# Designing an antibody Fv against a DUF493 protein

The target was a DUF493 domain-containing protein from uncultured Victivallis sp., possibly a single domain of it. Its binding site lay mostly on strands, with some loop residues, and mixed hydrophobic and charged side chains.

Target sequence: MSEEPMKIRGEELKFPVDWEYRIIVDAAREENVRKEVEGCLRSHGISPTIHEGLHSGGGKYRTLKVPVTLLDRGMMDSLSADLAKIEGVKFLL

Starting Fv: VH: QVQLQQSGAELVKPGASVKISCKASGYAFDRHFWNWVKQRPGKGLEWIGQILPKIDYINYNGKFKGKATLTADKSSSTAYMQFSSLTSEDSAVYFCARDEGLGTPGMAYWGQGTTLTVSS VL: DIQMTQTTSSLSASLGDRVSISCRASQDVRKSVNWYQQKPDGTVKLLIHYASILKSGVPSRFSGSGFGTDYSLTITNLEQEDIATYFCQQNYDDPQTFGAGTKLEIK

All structures and binding effects here were computed rather than measured. Numbering is sequential along each chain, with no antibody scheme applied. Each design was built on and compared with the template, meaning the best design up to that point.

## 1. Light-chain R30S

Light-chain R30S was predicted to be a strongly affinity-reducing change. The CDR-L1 arginine had only grazed target E20 and H51, yet with serine the complex could not be modelled confidently. Such faint contacts did not explain the loss. The template stayed unchanged.

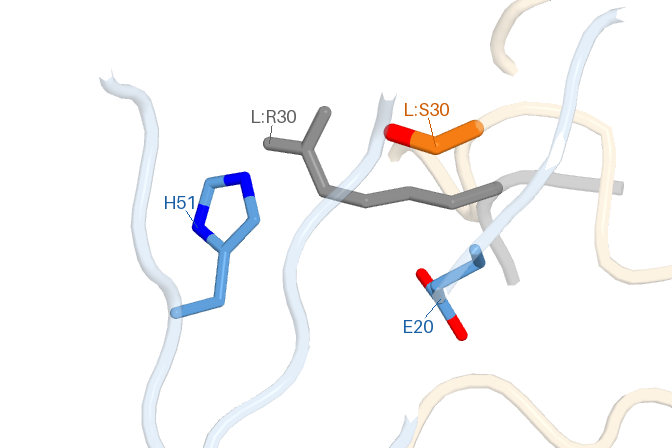
Light-chain R30S near target E20 and H51, with the old side chain gray, the new one orange and target residues blue. The close-ups each come from a single predicted structure, whose polar contacts are dashed; the discussion ignores those that don't recur across predictions.

## 2. Heavy-chain L52Y

With heavy-chain L52Y, predicted binding went down. The CDR-H2 leucine had rested against target F91, while the tyrosine variant found no reliable placement. A larger, more polar ring may have fitted poorly there, and leucine was kept.

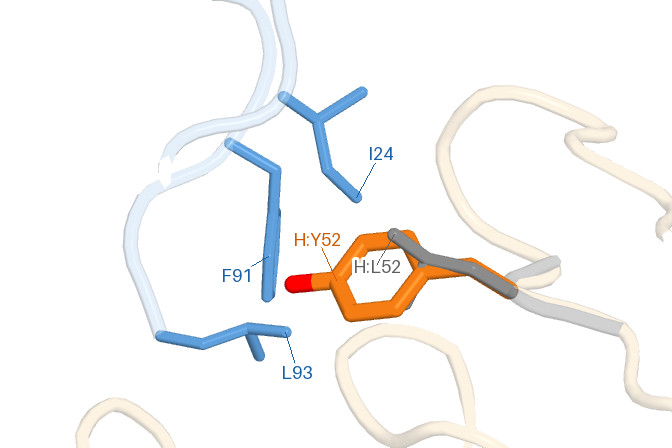
Heavy-chain L52Y laid onto the template's pose, beside target I24, F91 and L93.

## 3. Heavy-chain G101N/L102V and light-chain Y50E

Adding heavy-chain G101N/L102V and light-chain Y50E was expected to make binding much weaker. In CDR-H3, G101 had lacked a steady partner and L102 had lain against target M6 and K7. Light-chain Y50 had covered target D18 and W19.

No trustworthy pose emerged, and the design was dropped. Trading an aromatic ring for an acid beside target D18 was a plausible cause, but no replacement was tested alone.

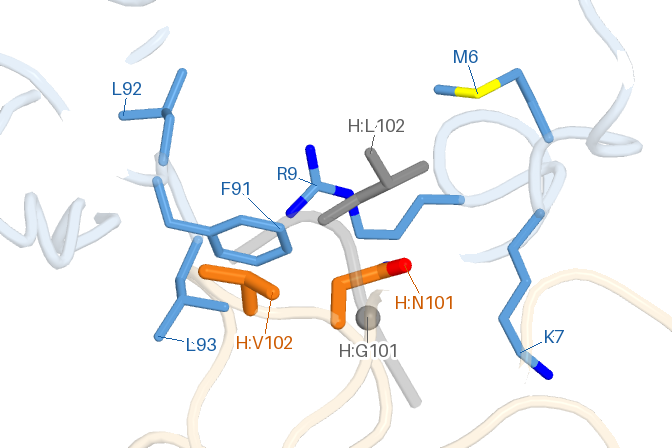
Heavy-chain G101N/L102V overlaid on the template's pose, with target M6, K7, R9 and F91 to L93.

## 4. Heavy-chain T104L

As a result of heavy-chain T104L, predicted affinity was gained. This CDR-H3 position exchanged a hydrogen bond to target R9 for packing against target W19. Covering the indole with leucine probably outweighed that bond and the contacts lost elsewhere, heavy-chain F33 with target I24 and heavy-chain P105 with target W19. This design became the template.

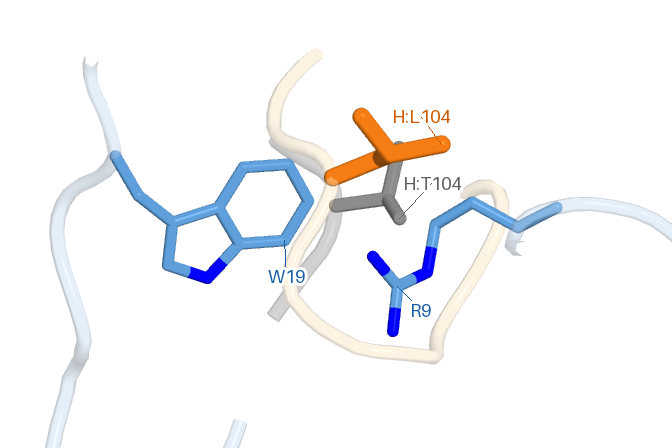
Heavy-chain T104L with target R9 and W19.

## 5. Heavy-chain L102F

Heavy-chain L102F was modelled as roughly affinity-neutral. Leucine now lay against target R9, and phenylalanine extended that contact to M6 and I8, while light-chain D93 gained a salt bridge to target K65. The extra contacts brought no clear benefit, so leucine stayed.

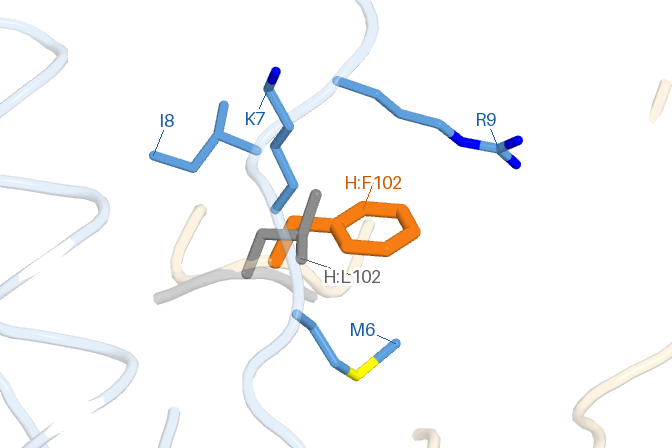
Heavy-chain L102F beside target M6, K7, I8 and R9.

## 6. Light-chain S56T

With light-chain S56T, computed binding essentially stayed put. Neither small hydroxyl side chain held a steady target contact from this CDR-L2 position, and the replacement was not kept.

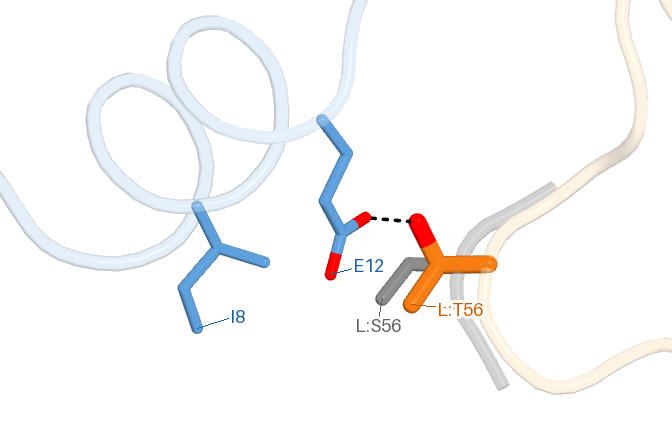
Light-chain S56T with target I8 and E12.

## 7. Heavy-chain I55D

Heavy-chain I55D was predicted to make binding far weaker. The CDR-H2 isoleucine had nestled against target I24 and Y61, with a backbone hydrogen bond to Y61. Aspartate left the pose uncertain, probably because burying a charge on that hydrophobic surface was costly. Isoleucine remained.

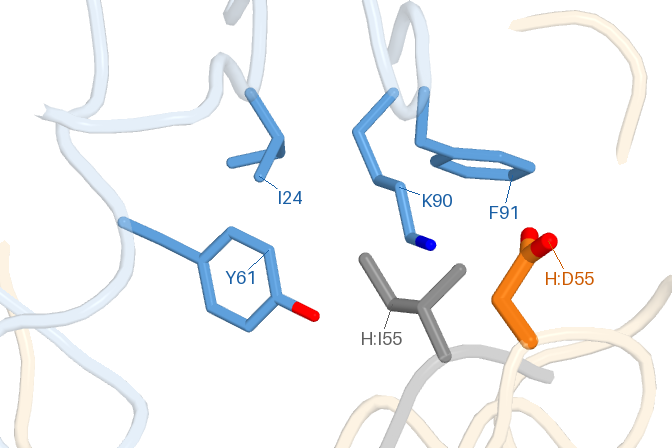
Heavy-chain I55D among target I24, Y61, K90 and F91.

## 8. Heavy-chain G103M and light-chain R30A/D94M

With heavy-chain G103M and light-chain R30A/D94M, much of the predicted affinity was lost. Heavy-chain G103 had skimmed target W19, E20 and L93. In this template, light-chain R30 had leaned on and hydrogen-bonded to target H51, and light-chain D94 had contacted target L54.

The variant could not be placed reliably and was discarded. Methionine may have crowded the glycine's space, and R30A echoed the shortening in design 1, but their effects could not be separated.

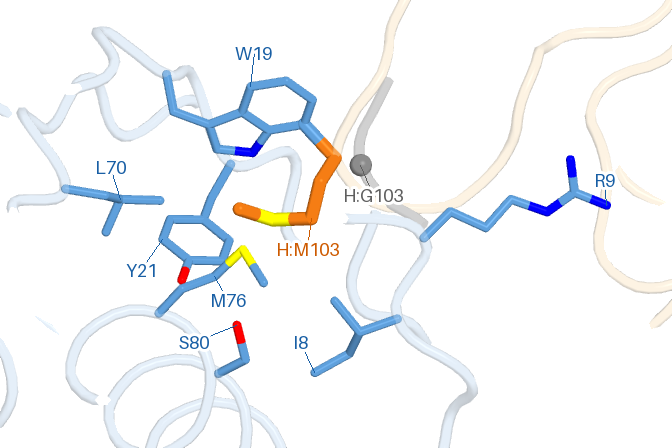
Heavy-chain G103M with target residues including I8, R9, W19 and Y21.

## 9. Heavy-chain L104F and light-chain N91D/D94E

Heavy-chain L104F with light-chain N91D/D94E was computed to be about affinity-neutral. Phenylalanine kept target W19 and also reached R9 and L13. In CDR-L3, D91 formed a salt bridge to target R22 in place of a backbone hydrogen bond, and E94 still touched target L54. Heavy-chain Y57 gained a hydrogen bond to target S56. These apparent gains may have masked offsetting costs, and the template was retained.

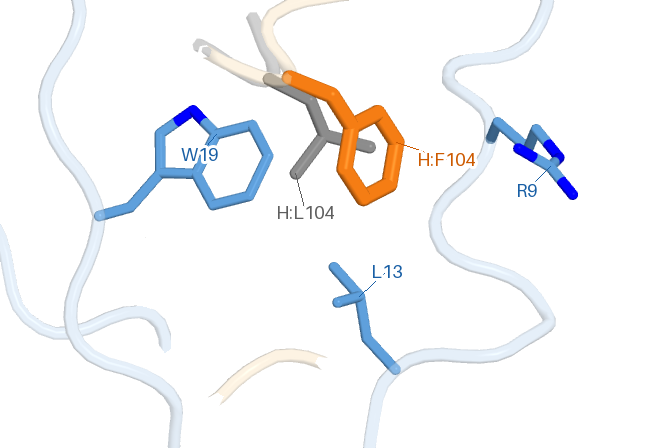
Heavy-chain L104F with target R9, L13 and W19.

## 10. Heavy-chain P105H

With heavy-chain P105H, predicted binding went up sharply. The CDR-H3 proline had made no steady target contact in the template. Histidine hydrogen-bonded to the backbone of target E20 and pressed against R22 and L93, although light-chain D94 lost touch with target L54. A ring able to both pack and satisfy a strand's backbone probably suited this spot. The replacement was carried forward.

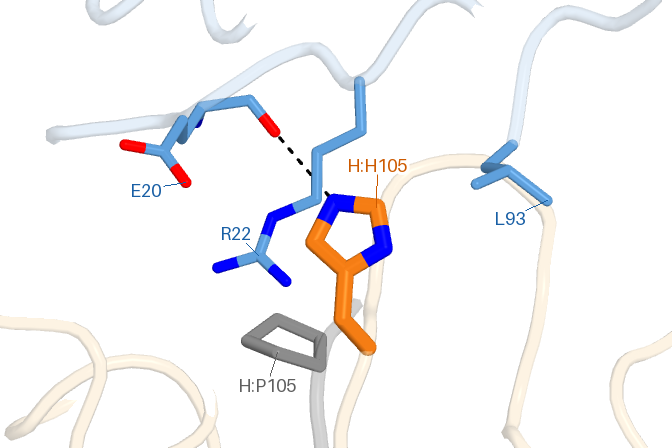
Heavy-chain P105H with target E20, R22 and L93.

## 11. Heavy-chain A28N

Adding heavy-chain A28N left expected binding little different. Neither residue engaged the target steadily from this CDR-H1 position, though heavy-chain Y57 picked up contact with target S56. Alanine stayed.

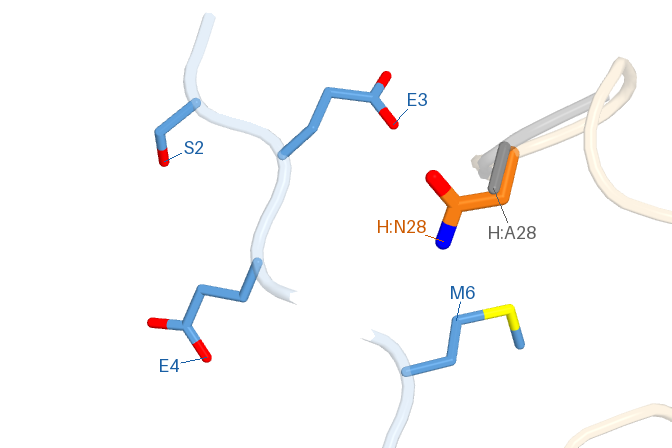
Heavy-chain A28N with target S2, E3, E4 and M6.

## 12. Heavy-chain R98N/H105A and light-chain D94L

Heavy-chain R98N/H105A with light-chain D94L caused a large loss of modelled affinity. Alanine gave up histidine's hold on target E20 and L93 and merely brushed R22. Light-chain D94 had rested on target H55, whereas leucine only grazed L54 and S56. Heavy-chain position 98 had no steady target contact either way.

Given design 10, removing histidine was the likeliest cause, though the other replacements may have contributed. None was kept.

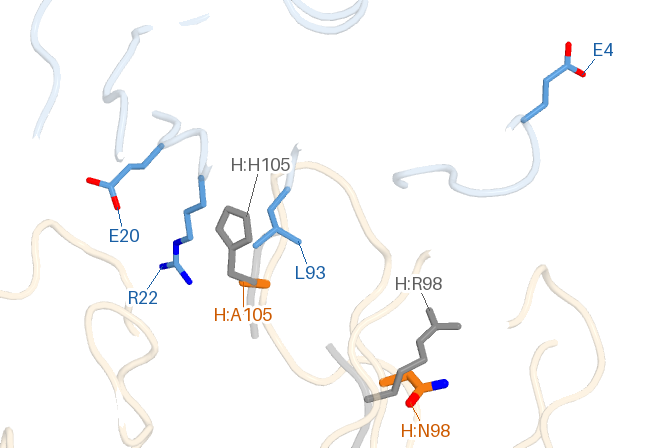
Heavy-chain R98N/H105A with target E4, E20, R22 and L93.

## 13. Heavy-chain I58S/Y109D and light-chain N91Q

Heavy-chain I58S/Y109D with light-chain N91Q was predicted to be severely affinity-reducing. Heavy-chain S58 lost isoleucine's faint contact with target G57 and G58, while D109 formed a salt bridge to target R9 where tyrosine had been unengaged. Light-chain position 91 switched its backbone hydrogen bond from target R22 to K65.

The pose shifted, bringing heavy-chain R98 and light-chain K55 close to the likewise positive target R9. Target L93 lost its backbone hydrogen bond with heavy-chain G103 and its packing with heavy-chain H105, and light-chain I53 left target W19. Repulsion and lost contacts probably outweighed the new bridge. The template stood.

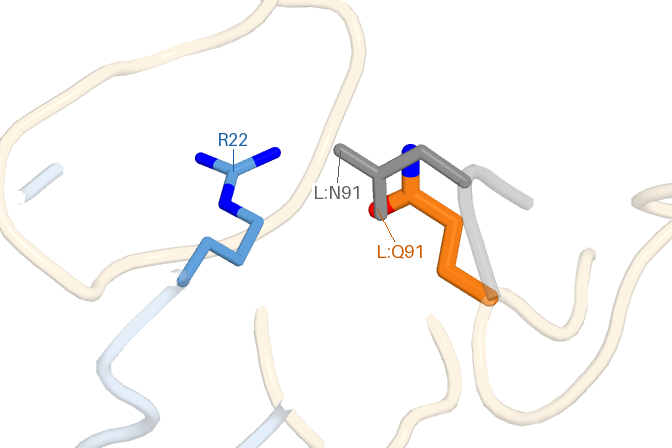
Light-chain N91Q with target R22.

## 14. Heavy-chain L102F

When heavy-chain L102F was made in the newer template, predicted binding hardly moved. Phenylalanine contacted target M6 and I8 instead of R9, and heavy-chain Y57 gained packing against target S56. As in design 5, a larger side chain seemed to offer little here, and it was not adopted.

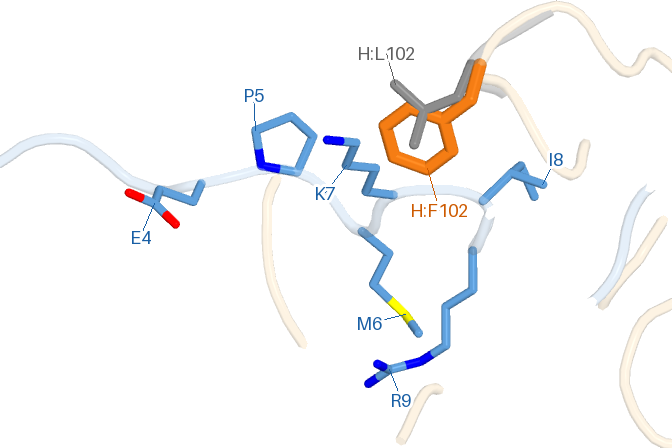
Heavy-chain L102F alongside target E4 through R9.

## 15. Heavy-chain Y57L and light-chain R30H/Y92W

Adding heavy-chain Y57L and light-chain R30H/Y92W was expected to make binding tighter. In CDR-H2, leucine kept target I24 and Y61, added S56 and gave up the hydrogen bond to T63. Light-chain H30 only brushed target E20 and H51, losing arginine's hydrogen bond and packing with H51. Light-chain W92 retained the backbone hydrogen bond to target K65 and now lay against both H51 and K65.

The broader indole may have compensated for the arginine, but credit belonged to the whole set, which entered the template.

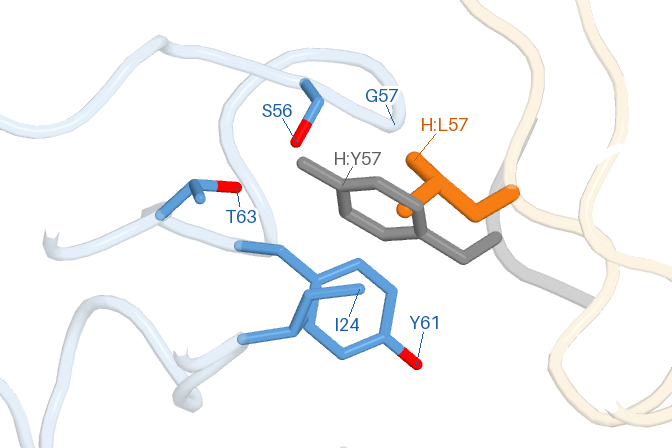
Heavy-chain Y57L among target I24, S56, G57, Y61 and T63.

## 16. Light-chain I53L

With light-chain I53L, computed affinity was neither clearly gained nor lost. The CDR-L2 isoleucine had contacted target V17 and W19, while leucine kept only W19, which apparently sufficed. The template was unchanged.

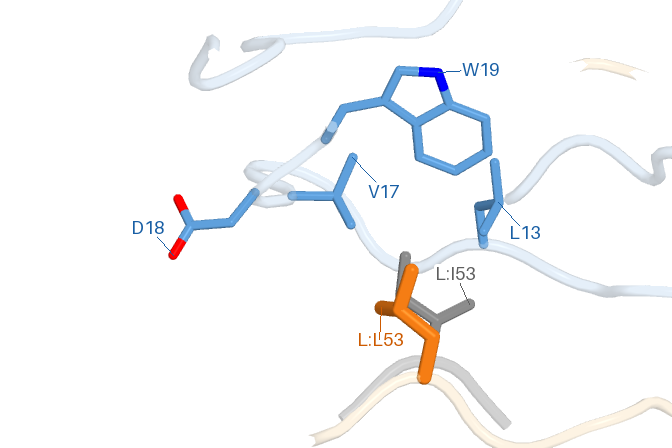
Light-chain I53L with target L13, V17, D18 and W19.

## What this target wants from a binder

Design 15 was the best overall, with predicted binding far better than at the start. It carried heavy-chain Y57L/T104L/P105H and light-chain R30H/Y92W.

Final Fv: VH: QVQLQQSGAELVKPGASVKISCKASGYAFDRHFWNWVKQRPGKGLEWIGQILPKIDLINYNGKFKGKATLTADKSSSTAYMQFSSLTSEDSAVYFCARDEGLGLHGMAYWGQGTTLTVSS VL: DIQMTQTTSSLSASLGDRVSISCRASQDVHKSVNWYQQKPDGTVKLLIHYASILKSGVPSRFSGSGFGTDYSLTITNLEQEDIATYFCQQNWDDPQTFGAGTKLEIK

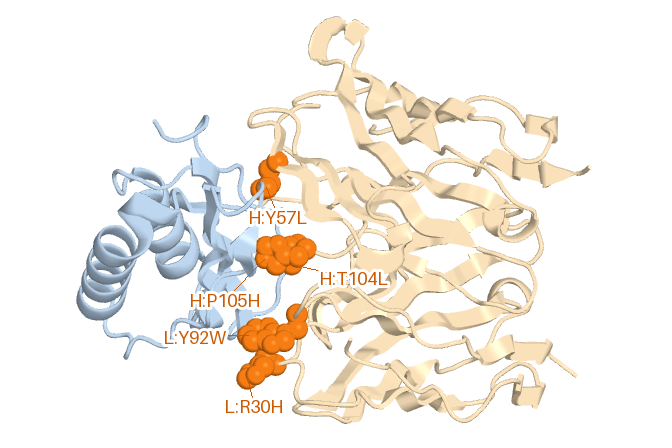
The final complex, with the target pale blue, the binder pale orange and side chains differing from the start as orange spheres.

The clearest preferences lay in CDR-H3. The predictions favored histidine at heavy-chain 105, bonding to the target E20 backbone beside R22 and L93, and a hydrophobic residue such as leucine at 104, over target W19. They also favored keeping nonpolar heavy-chain L52 and I55, which together with L57 covered the target patch of I24, Y61 and F91.

On the light chain, Y50 and I53 flanked target W19, and W92 covered target H51 and K65, though it was tested only in combination. Polar contacts completed the model: light-chain K31 with target D18, light-chain S32 and N91 with target R22, and heavy-chain E100 with target R9.

The predictions disfavored aspartate at heavy-chain 55, tyrosine at heavy-chain 52 and serine at light-chain 30. Combined replacements suggested, less firmly, avoiding bulk at heavy-chain 103, an acid at light-chain 50 and positive charge near target R9. Extra contact alone, as with phenylalanine at heavy-chain 102, was not enough to improve predicted binding.